# Editing a minibinder against an HPr phosphocarrier protein

The site on this gammaproteobacterial HPr family protein posed a mixed chemical problem. Its helices exposed the greasy side chains of Ile47, Met48, Met51 and Met52, with polar Ser46 and charged Arg17 and Arg40 nearby. A binder had to cover the former while accommodating the latter.

Target sequence: MQEASVTIINKLGLHARAAGKLVETTSQFSCDITIEKEGRNVDGKSIMAMMMLAAGKGTEILVKTNGEDEEAAITAILALINNRFDEDE

Starting binder, a 93-residue minibinder: SEREELVEKVKKKGSEGSLEKFYEFVQEVLKENGGKPFTPEEVKRIFKALLQIMIGLSDEEAEKIYEKVKKEVKNPDELIKFMDVLLLAYLNQ

The two are predicted to dock like this:
């Protein structure tokens, strides 16, 4: 099992397009992926669940991966988040 | 099928503007319920809003489609999963 804290740094936060990018990434992996914000755990492979987090810029989230490809998954997720979900700002 | 037709309609009629408006609607529902898990009624409301905002359906048209889709899905969680399918269909083109 892998866990990492990361801060949302893109201007719009985890809005619909960013959630789509995240799910596009997480869906490549077979492991279980959970995102936690303020004690609430949601399915990391659901766009609706990501949008329901309401994770804006500056929000700290905990990424959890559990399965055979858990290390590759968490690495890819952190890279995407730290690259502003590929957004210019 | 009804669901396959909806996938094609979201891909054709969806836009970044409508996607953003839908996201704002979801945030409004979250604000109203204090951030709690959505009730079945709230899930229905959000599903109809997706159809109205991204496809341009009237409330009556969205209600008719909801009733048809409800017969195919077992519970609100499956309706949420179907909304994920619709959103991904738009986002992946």
């Amino acid at each position: 099992m892998q866990e990492a804290s990361v801060t949302i740094i893109n201007k719009l936060g985890l809005h619909a397009r960013a959630a789509g990018k995240l799910v596009e990434t997480t869906s490549q992996f077979s492991c279980d992926i959970t995102i936690e914000k303020e004690g609430r755990n949601v399915d990391g492979k659901s766009i609706m669940a990501m949008m329901m987090l309401a994770a804006g810029k500056g929000t700290e989230i905990l990424v959890k991966t559990n399965g055979e490809d858990e290390e590759a998954a968490i690495t890819a997720i952190l890279a995407l988040i730290n690259n502003r979900f590929d957004e210019d700002e | 099928s009804e669901r396959e037709e909806l996938v094609e309609k979201v891909k054709k009629k969806g836009s970044e503007g409508s996607l953003e408006k839908f996201y704002e609607f979801v945030q409004e529902v979250l604000k109203e319920n204090g951030g709690k898990p959505f009730t079945p009624e709230e899930v229905k409301r959000i599903f109809k809003a997706l159809l109205q905002i991204m496809i341009g359906l009237s409330d009556e048209e969205a209600e008719k489609i909801y009733e048809k889709v409800k017969k195919e899905v077992k519970n609100p969680d499956e309706l949420i999963k179907f909304m994920d399918v619709l959103l991904l269909a738009y986002l992946n083109q």

All structures and outcomes here were computed, not measured. Each edit was made to the incumbent, the best design up to that point. Residues belong to the binder unless identified as the target's.

## Trial 1: L87W

The L87W variant was predicted to engage the target far less strongly than the incumbent. In helix 5, Leu87 had rested against target Ile47 and Met48, whereas tryptophan reached only Ile47. Across the interface, Glu16 lost its salt bridge to target Arg17, Leu19 left target Ala16, and Gln27 lost its hydrogen bond to the target Met51 backbone. The bulky indole probably disturbed the fit.

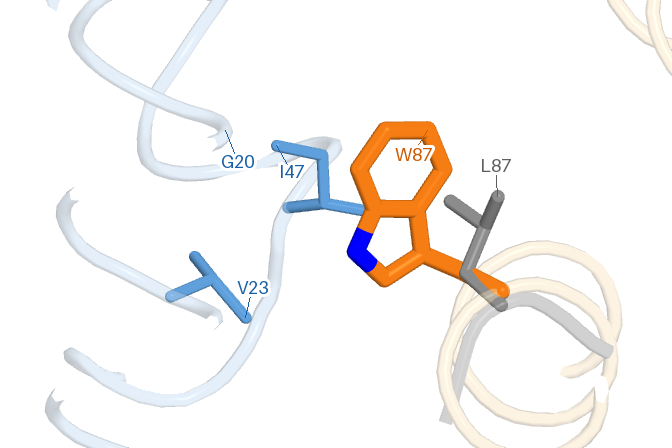
L87W (old side chain gray, new orange) with target Gly20, Val23 and Ile47 (blue), the old binder overlaid on the new pose. The close-ups each come from a single predicted structure, whose polar contacts are dashed; the discussion ignores those that don't recur across predictions.

## Trial 2: E16Q

E16Q worsened predicted binding sharply. Glu16, in helix 2, had formed a salt bridge with target Arg17, but glutamine found no lasting partner. Tyr23 gained contact with target Ala16, while Leu88 left target Val23. Since glutamine is similar in size but neutral, the charge seemed to matter.

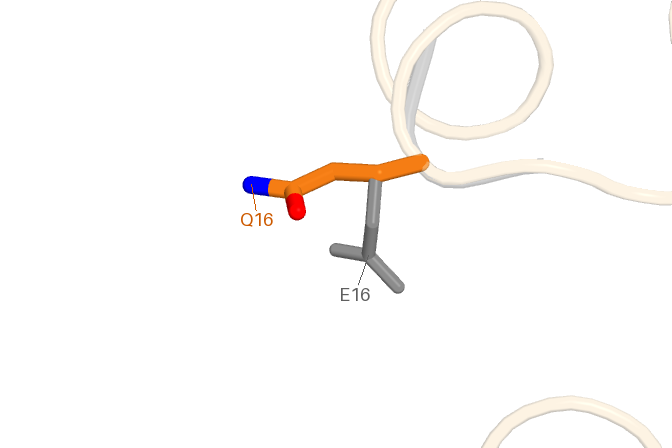
E16Q, with the old binder overlaid on the new pose and no target residue near enough to draw.

## Trial 3: Y23F

In the Y23F variant, modelled recognition of the target was much poorer. Phenylalanine kept this helix 2 position's contacts with target His15 and Met51, and added target Ala16. The contacts did not explain the drop, although the hydroxyl was the only group removed.

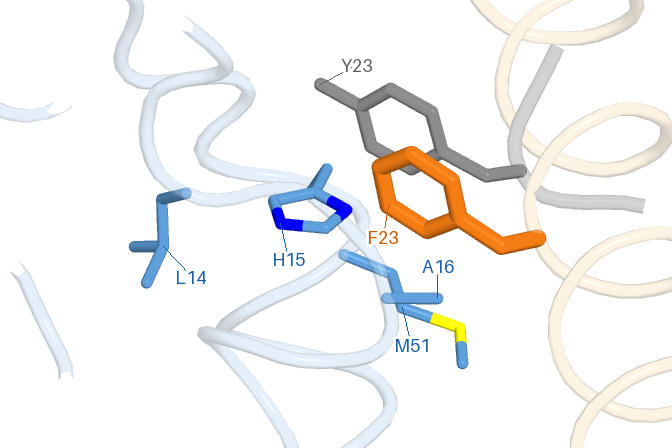
Y23F with target Leu14, His15, Ala16 and Met51.

## Trial 4: L91K

Put simply, L91K was predicted to make the binder stick far less tightly. Leu91, in helix 5, had lain against target Arg17, while lysine met target Gly20 instead. Val26 also left target Met51, and Leu88 left target Val23. A positive charge was probably a poor substitute for a hydrocarbon beside arginine.

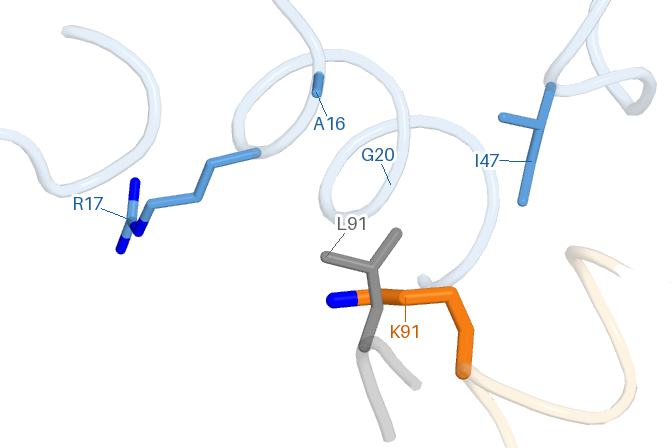
L91K with target Ala16, Arg17, Gly20 and Ile47.

## Trial 5: L87M

The binder bearing L87M was expected to engage the target less tightly than the incumbent. Like tryptophan, methionine kept target Ile47 but lost Met48. Ile80 also left that methionine, and Gln27 again lost its hydrogen bond. Greasiness alone seemed insufficient, suggesting that leucine's compact, branched shape suited the spot.

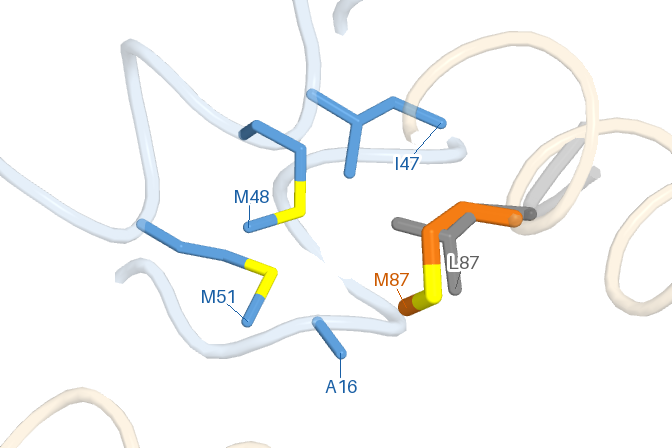
L87M with target Ala16, Ile47, Met48 and Met51.

## Trial 6: L30N

The L30N variant engaged the target more strongly than the incumbent in the prediction. Leu30, in helix 2, had touched target Met52. Asparagine instead hydrogen-bonded to target Arg40 and lay against target Ala54, so a small amide plausibly suited this polar rim.

The neighbours rearranged too. Tyr23 now touched target Leu14 and hydrogen-bonded to its backbone, and Val26 moved from target Met51 to Met48. Gln27 gave up its hydrogen bond, and Asp84 its side-on contact with target Met48. The gain may have owed something to this resettling. L30N became the incumbent.

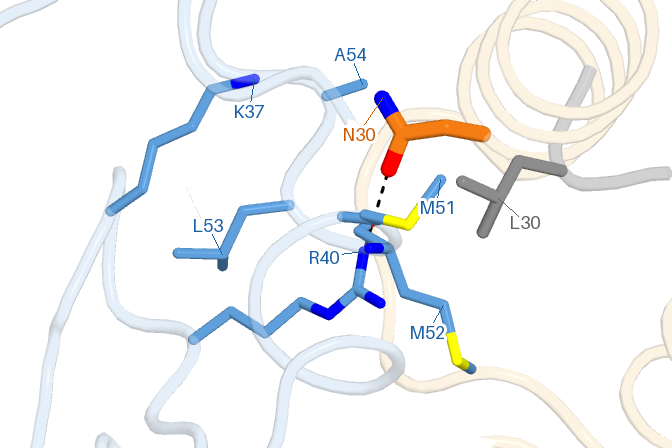
L30N with target Arg40, Met51, Met52 and Ala54.

## Trial 7: D84L

With D84L, predicted binding worsened greatly. Asp84, in helix 5, had hydrogen-bonded to target Ser46 and the backbone of target Ile47 and Met48. Leucine made no persistent contact, and the binder adopted another pose. Backbone NH groups at the start of a helix welcome a carboxylate, so the edit probably removed an anchor.

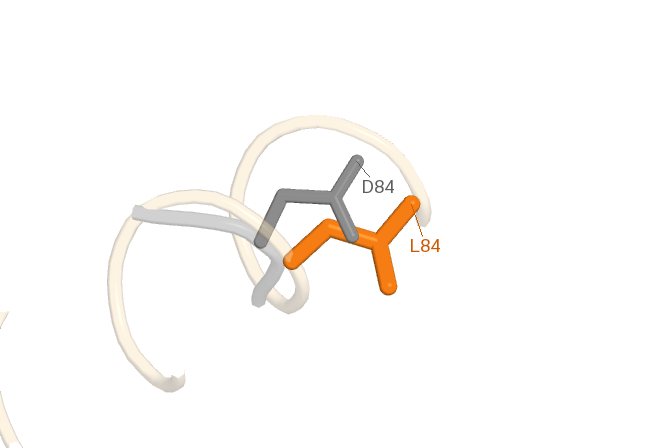
D84L, with the old binder overlaid on the new pose and no target residue near enough to draw.

## Trial 8: L91A

Computed recognition of the target was much poorer in the L91A variant. Alanine lost leucine's contact with target Arg17, presumably being too short. Leu87 gained contact with target Ile47, but Asn30, Ile46 and Ile80 parted from target Ala54, Met48 and Met52, respectively. Charge therefore seemed only part of the story at position 91.

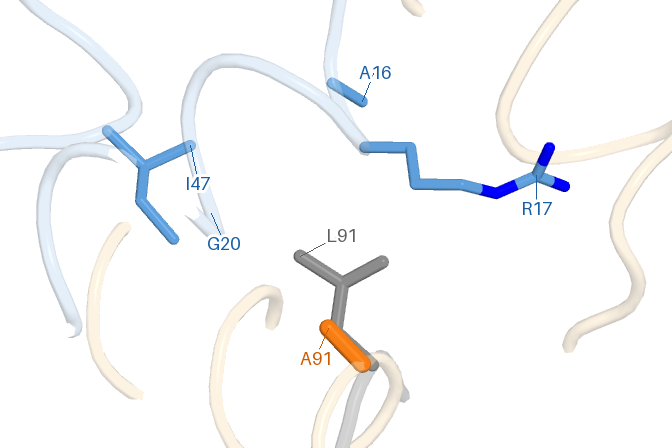
L91A with target Ala16, Arg17, Gly20 and Ile47.

## Trial 9: Y23L

Y23L made the modelled binder stick much less tightly. Leucine touched target His15, Ala16 and Met51 but lost both the packing and the backbone hydrogen bond at target Leu14. Asn30 and Ile46 also lost contacts, while Asp84 and Leu87 gained some. Taken with Y23F, this suggested a need for the whole phenol group, though that hydrogen bond had not appeared in the starting design.

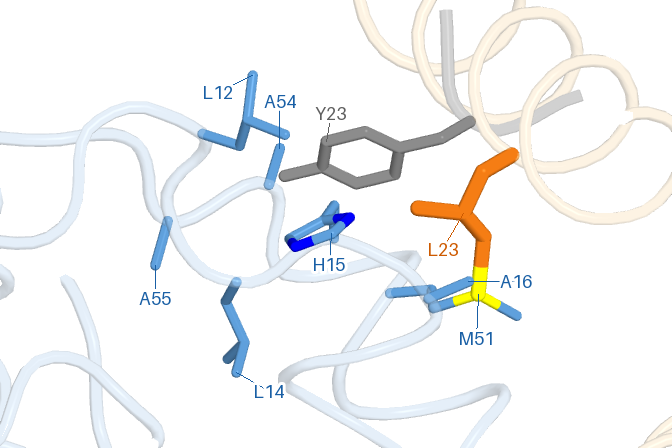
Y23L with target Leu14, His15, Ala16 and Met51.

## Trial 10: I46M

The binder bearing I46M was predicted to hold the target less tightly than the incumbent. Both side chains at this helix 3 position touched target Met48, but the surroundings shifted. Gln27 and Asn30 gained hydrogen bonds to the target backbone, while Tyr23 lost its own and Ile80 left target Met52. Val26 returned from target Met48 to Met51. The stiffer isoleucine may have supported the neighbouring contacts better.

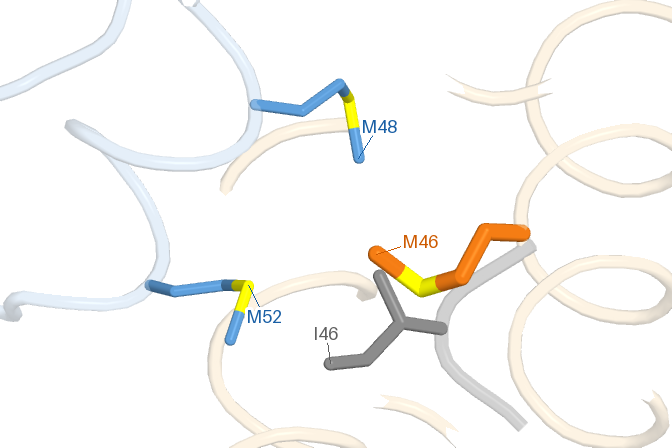
I46M with target Met48 and Met52.

## Trial 11: D84E

The D84E variant was computed to engage the target far less strongly than the incumbent. Glutamate preserved the hydrogen bonds to target Ser46, Ile47 and Met48, and Tyr23, Pro37 and Leu87 gained contacts. However, Glu16 lost its salt bridge, and Val26 and Ile46 left target Met48. The extra methylene probably kept the anchor at the cost of displacing the binder elsewhere.

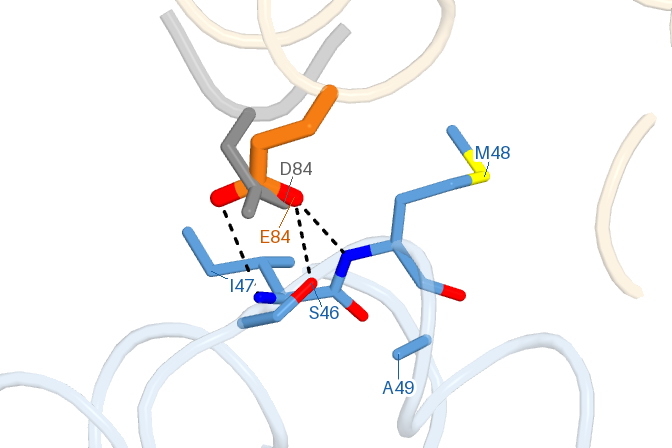
D84E with target Ser46, Ile47, Met48 and Ala49.

## Trial 12: L91I

Predicted binding fell steeply with L91I. Where leucine had rested on target Arg17, isoleucine only grazed it and target Ala16 and Ile47. Tyr23 also lost its hydrogen bond to target Leu14. As the two side chains are isomers, the position of the branch appeared to matter.

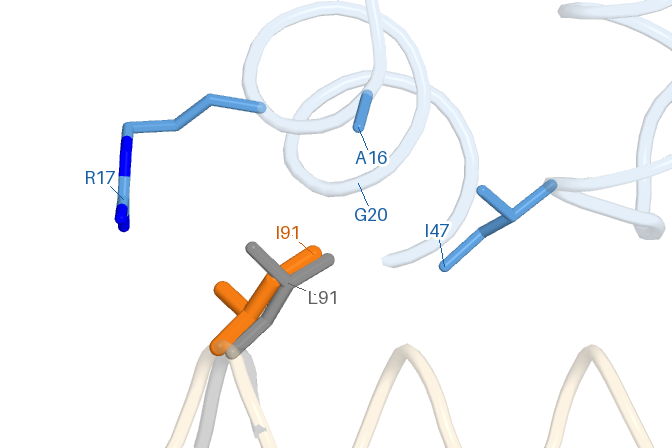
L91I with target Ala16, Arg17, Gly20 and Ile47.

## Trial 13: D84G

In the D84G variant, predicted recognition was far poorer. Glycine retained none of aspartate's bonds to target Ser46, Ile47 and Met48, and the pose changed, as it had with leucine. With no side chain to cause crowding, loss of the anchor was the likelier cause, perhaps compounded by a looser helix.

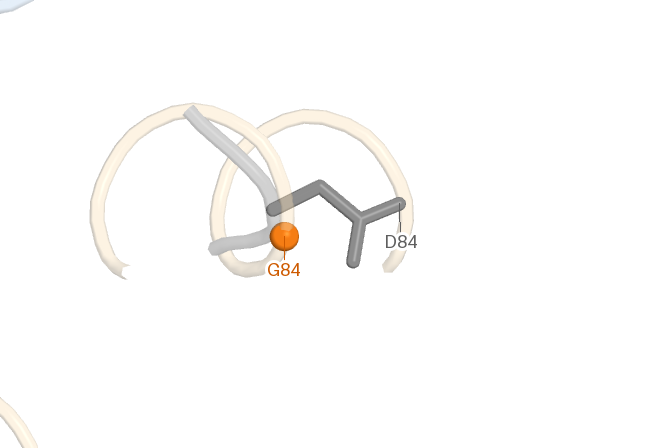
D84G, with the old binder overlaid on the new pose and no target residue near enough to draw.

## Trial 14: F38P

Put simply, F38P was expected to make the binder stick more tightly. Proline kept this loop position's contact with target Met52. Neighbouring Pro37 came to rest against target Arg40, while Asn30 lost its hydrogen bond to that arginine, so the bond was evidently dispensable here. Consecutive prolines may have stiffened the loop in a useful shape. L30N/F38P became the incumbent.

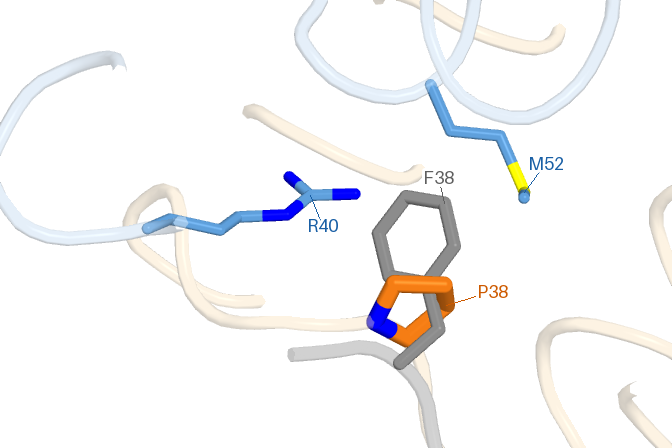
F38P with target Arg40 and Met52.

## Trial 15: D84T

The binder bearing D84T engaged the target far less tightly than the incumbent in the model. Threonine touched target Ile47 but made none of aspartate's hydrogen bonds, and Ile46 left target Met52. A short, neutral hydroxyl apparently could not replace the carboxylate.

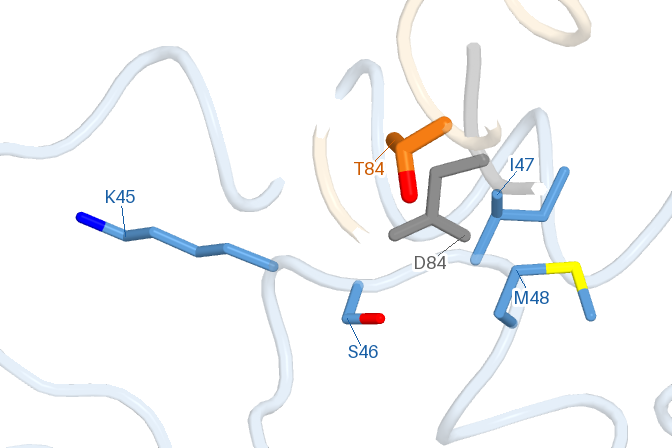
D84T with target Lys45, Ser46, Ile47 and Met48.

## Trial 16: L91K

The L91K variant, now built on L30N/F38P, was predicted to engage the target much less strongly than the incumbent. Lysine lost target Arg17 and settled on nothing else. Although Tyr23, Asn30 and Asp84 gained contacts, Glu16 lost its salt bridge, Leu19 left target Ala16, and Phe22 left target Met51. Repulsion from the arginine was again plausible.

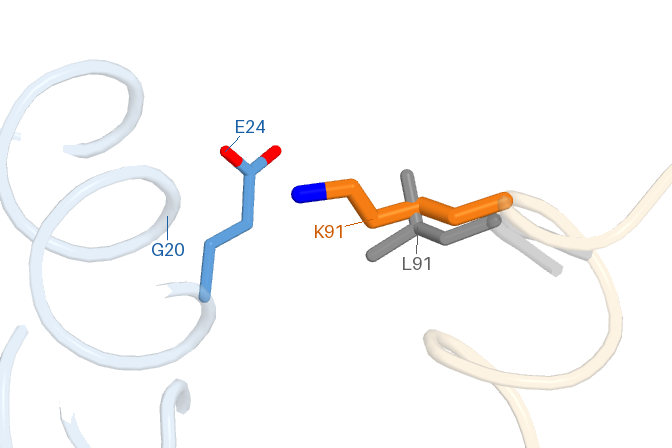
L91K with target Gly20 and Glu24, the old binder overlaid on the new pose.

## Trial 17: E16Y

E16Y worsened predicted binding. Tyrosine gave up the salt bridge to target Arg17 and formed no stable contact in its place. The penalty was smaller than for glutamine, though on a different incumbent, and both results pointed to the value of the negative charge.

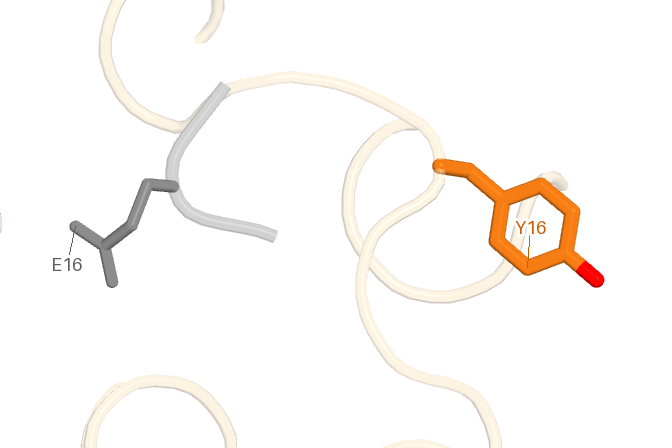
E16Y, with the old binder overlaid on the new pose and no target residue near enough to draw.

## What the target wanted

The best design overall was L30N/F38P, predicted with a confident interface to bind far better than the starting design.

Final binder: SEREELVEKVKKKGSEGSLEKFYEFVQEVNKENGGKPPTPEEVKRIFKALLQIMIGLSDEEAEKIYEKVKKEVKNPDELIKFMDVLLLAYLNQ

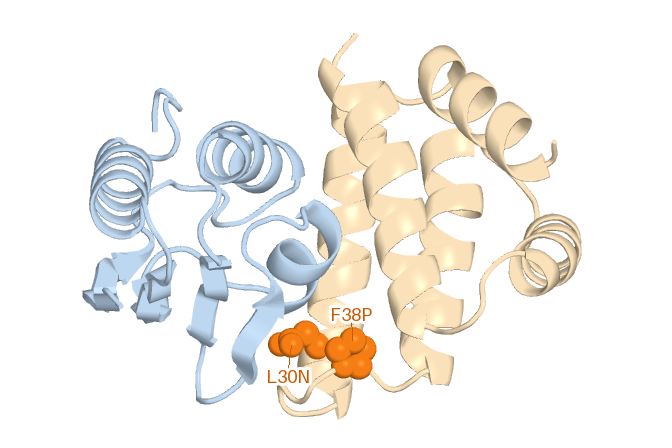
The final complex, with the target pale blue, the binder pale orange and the L30N/F38P side chains as orange spheres.

The predictions favored a closely fitted hydrophobic centre. Phe22, Val26, Ile46, Ile80, Met83 and Leu87 surrounded target Met48, with Leu87 and Leu88 against target Ile47. Of these positions, only 46 and 87 were varied, and both preferred their branched side chains.

Around that centre, they favored aspartate at 84 for target Ser46 and the adjoining backbone, and tyrosine at 23 beside target Leu14, His15 and Met51. Target Arg17 was best served by glutamate at 16 and leucine at 91. At the rim, asparagine at 30 ended up bonded to the target Met52 backbone, while proline at 38 lay against the same residue.

The models argued against putting lysine beside target Arg17, neutralizing position 16, or changing the length or charge of Asp84. Even the conservative-looking Y23F, D84E and L91I carried large predicted costs.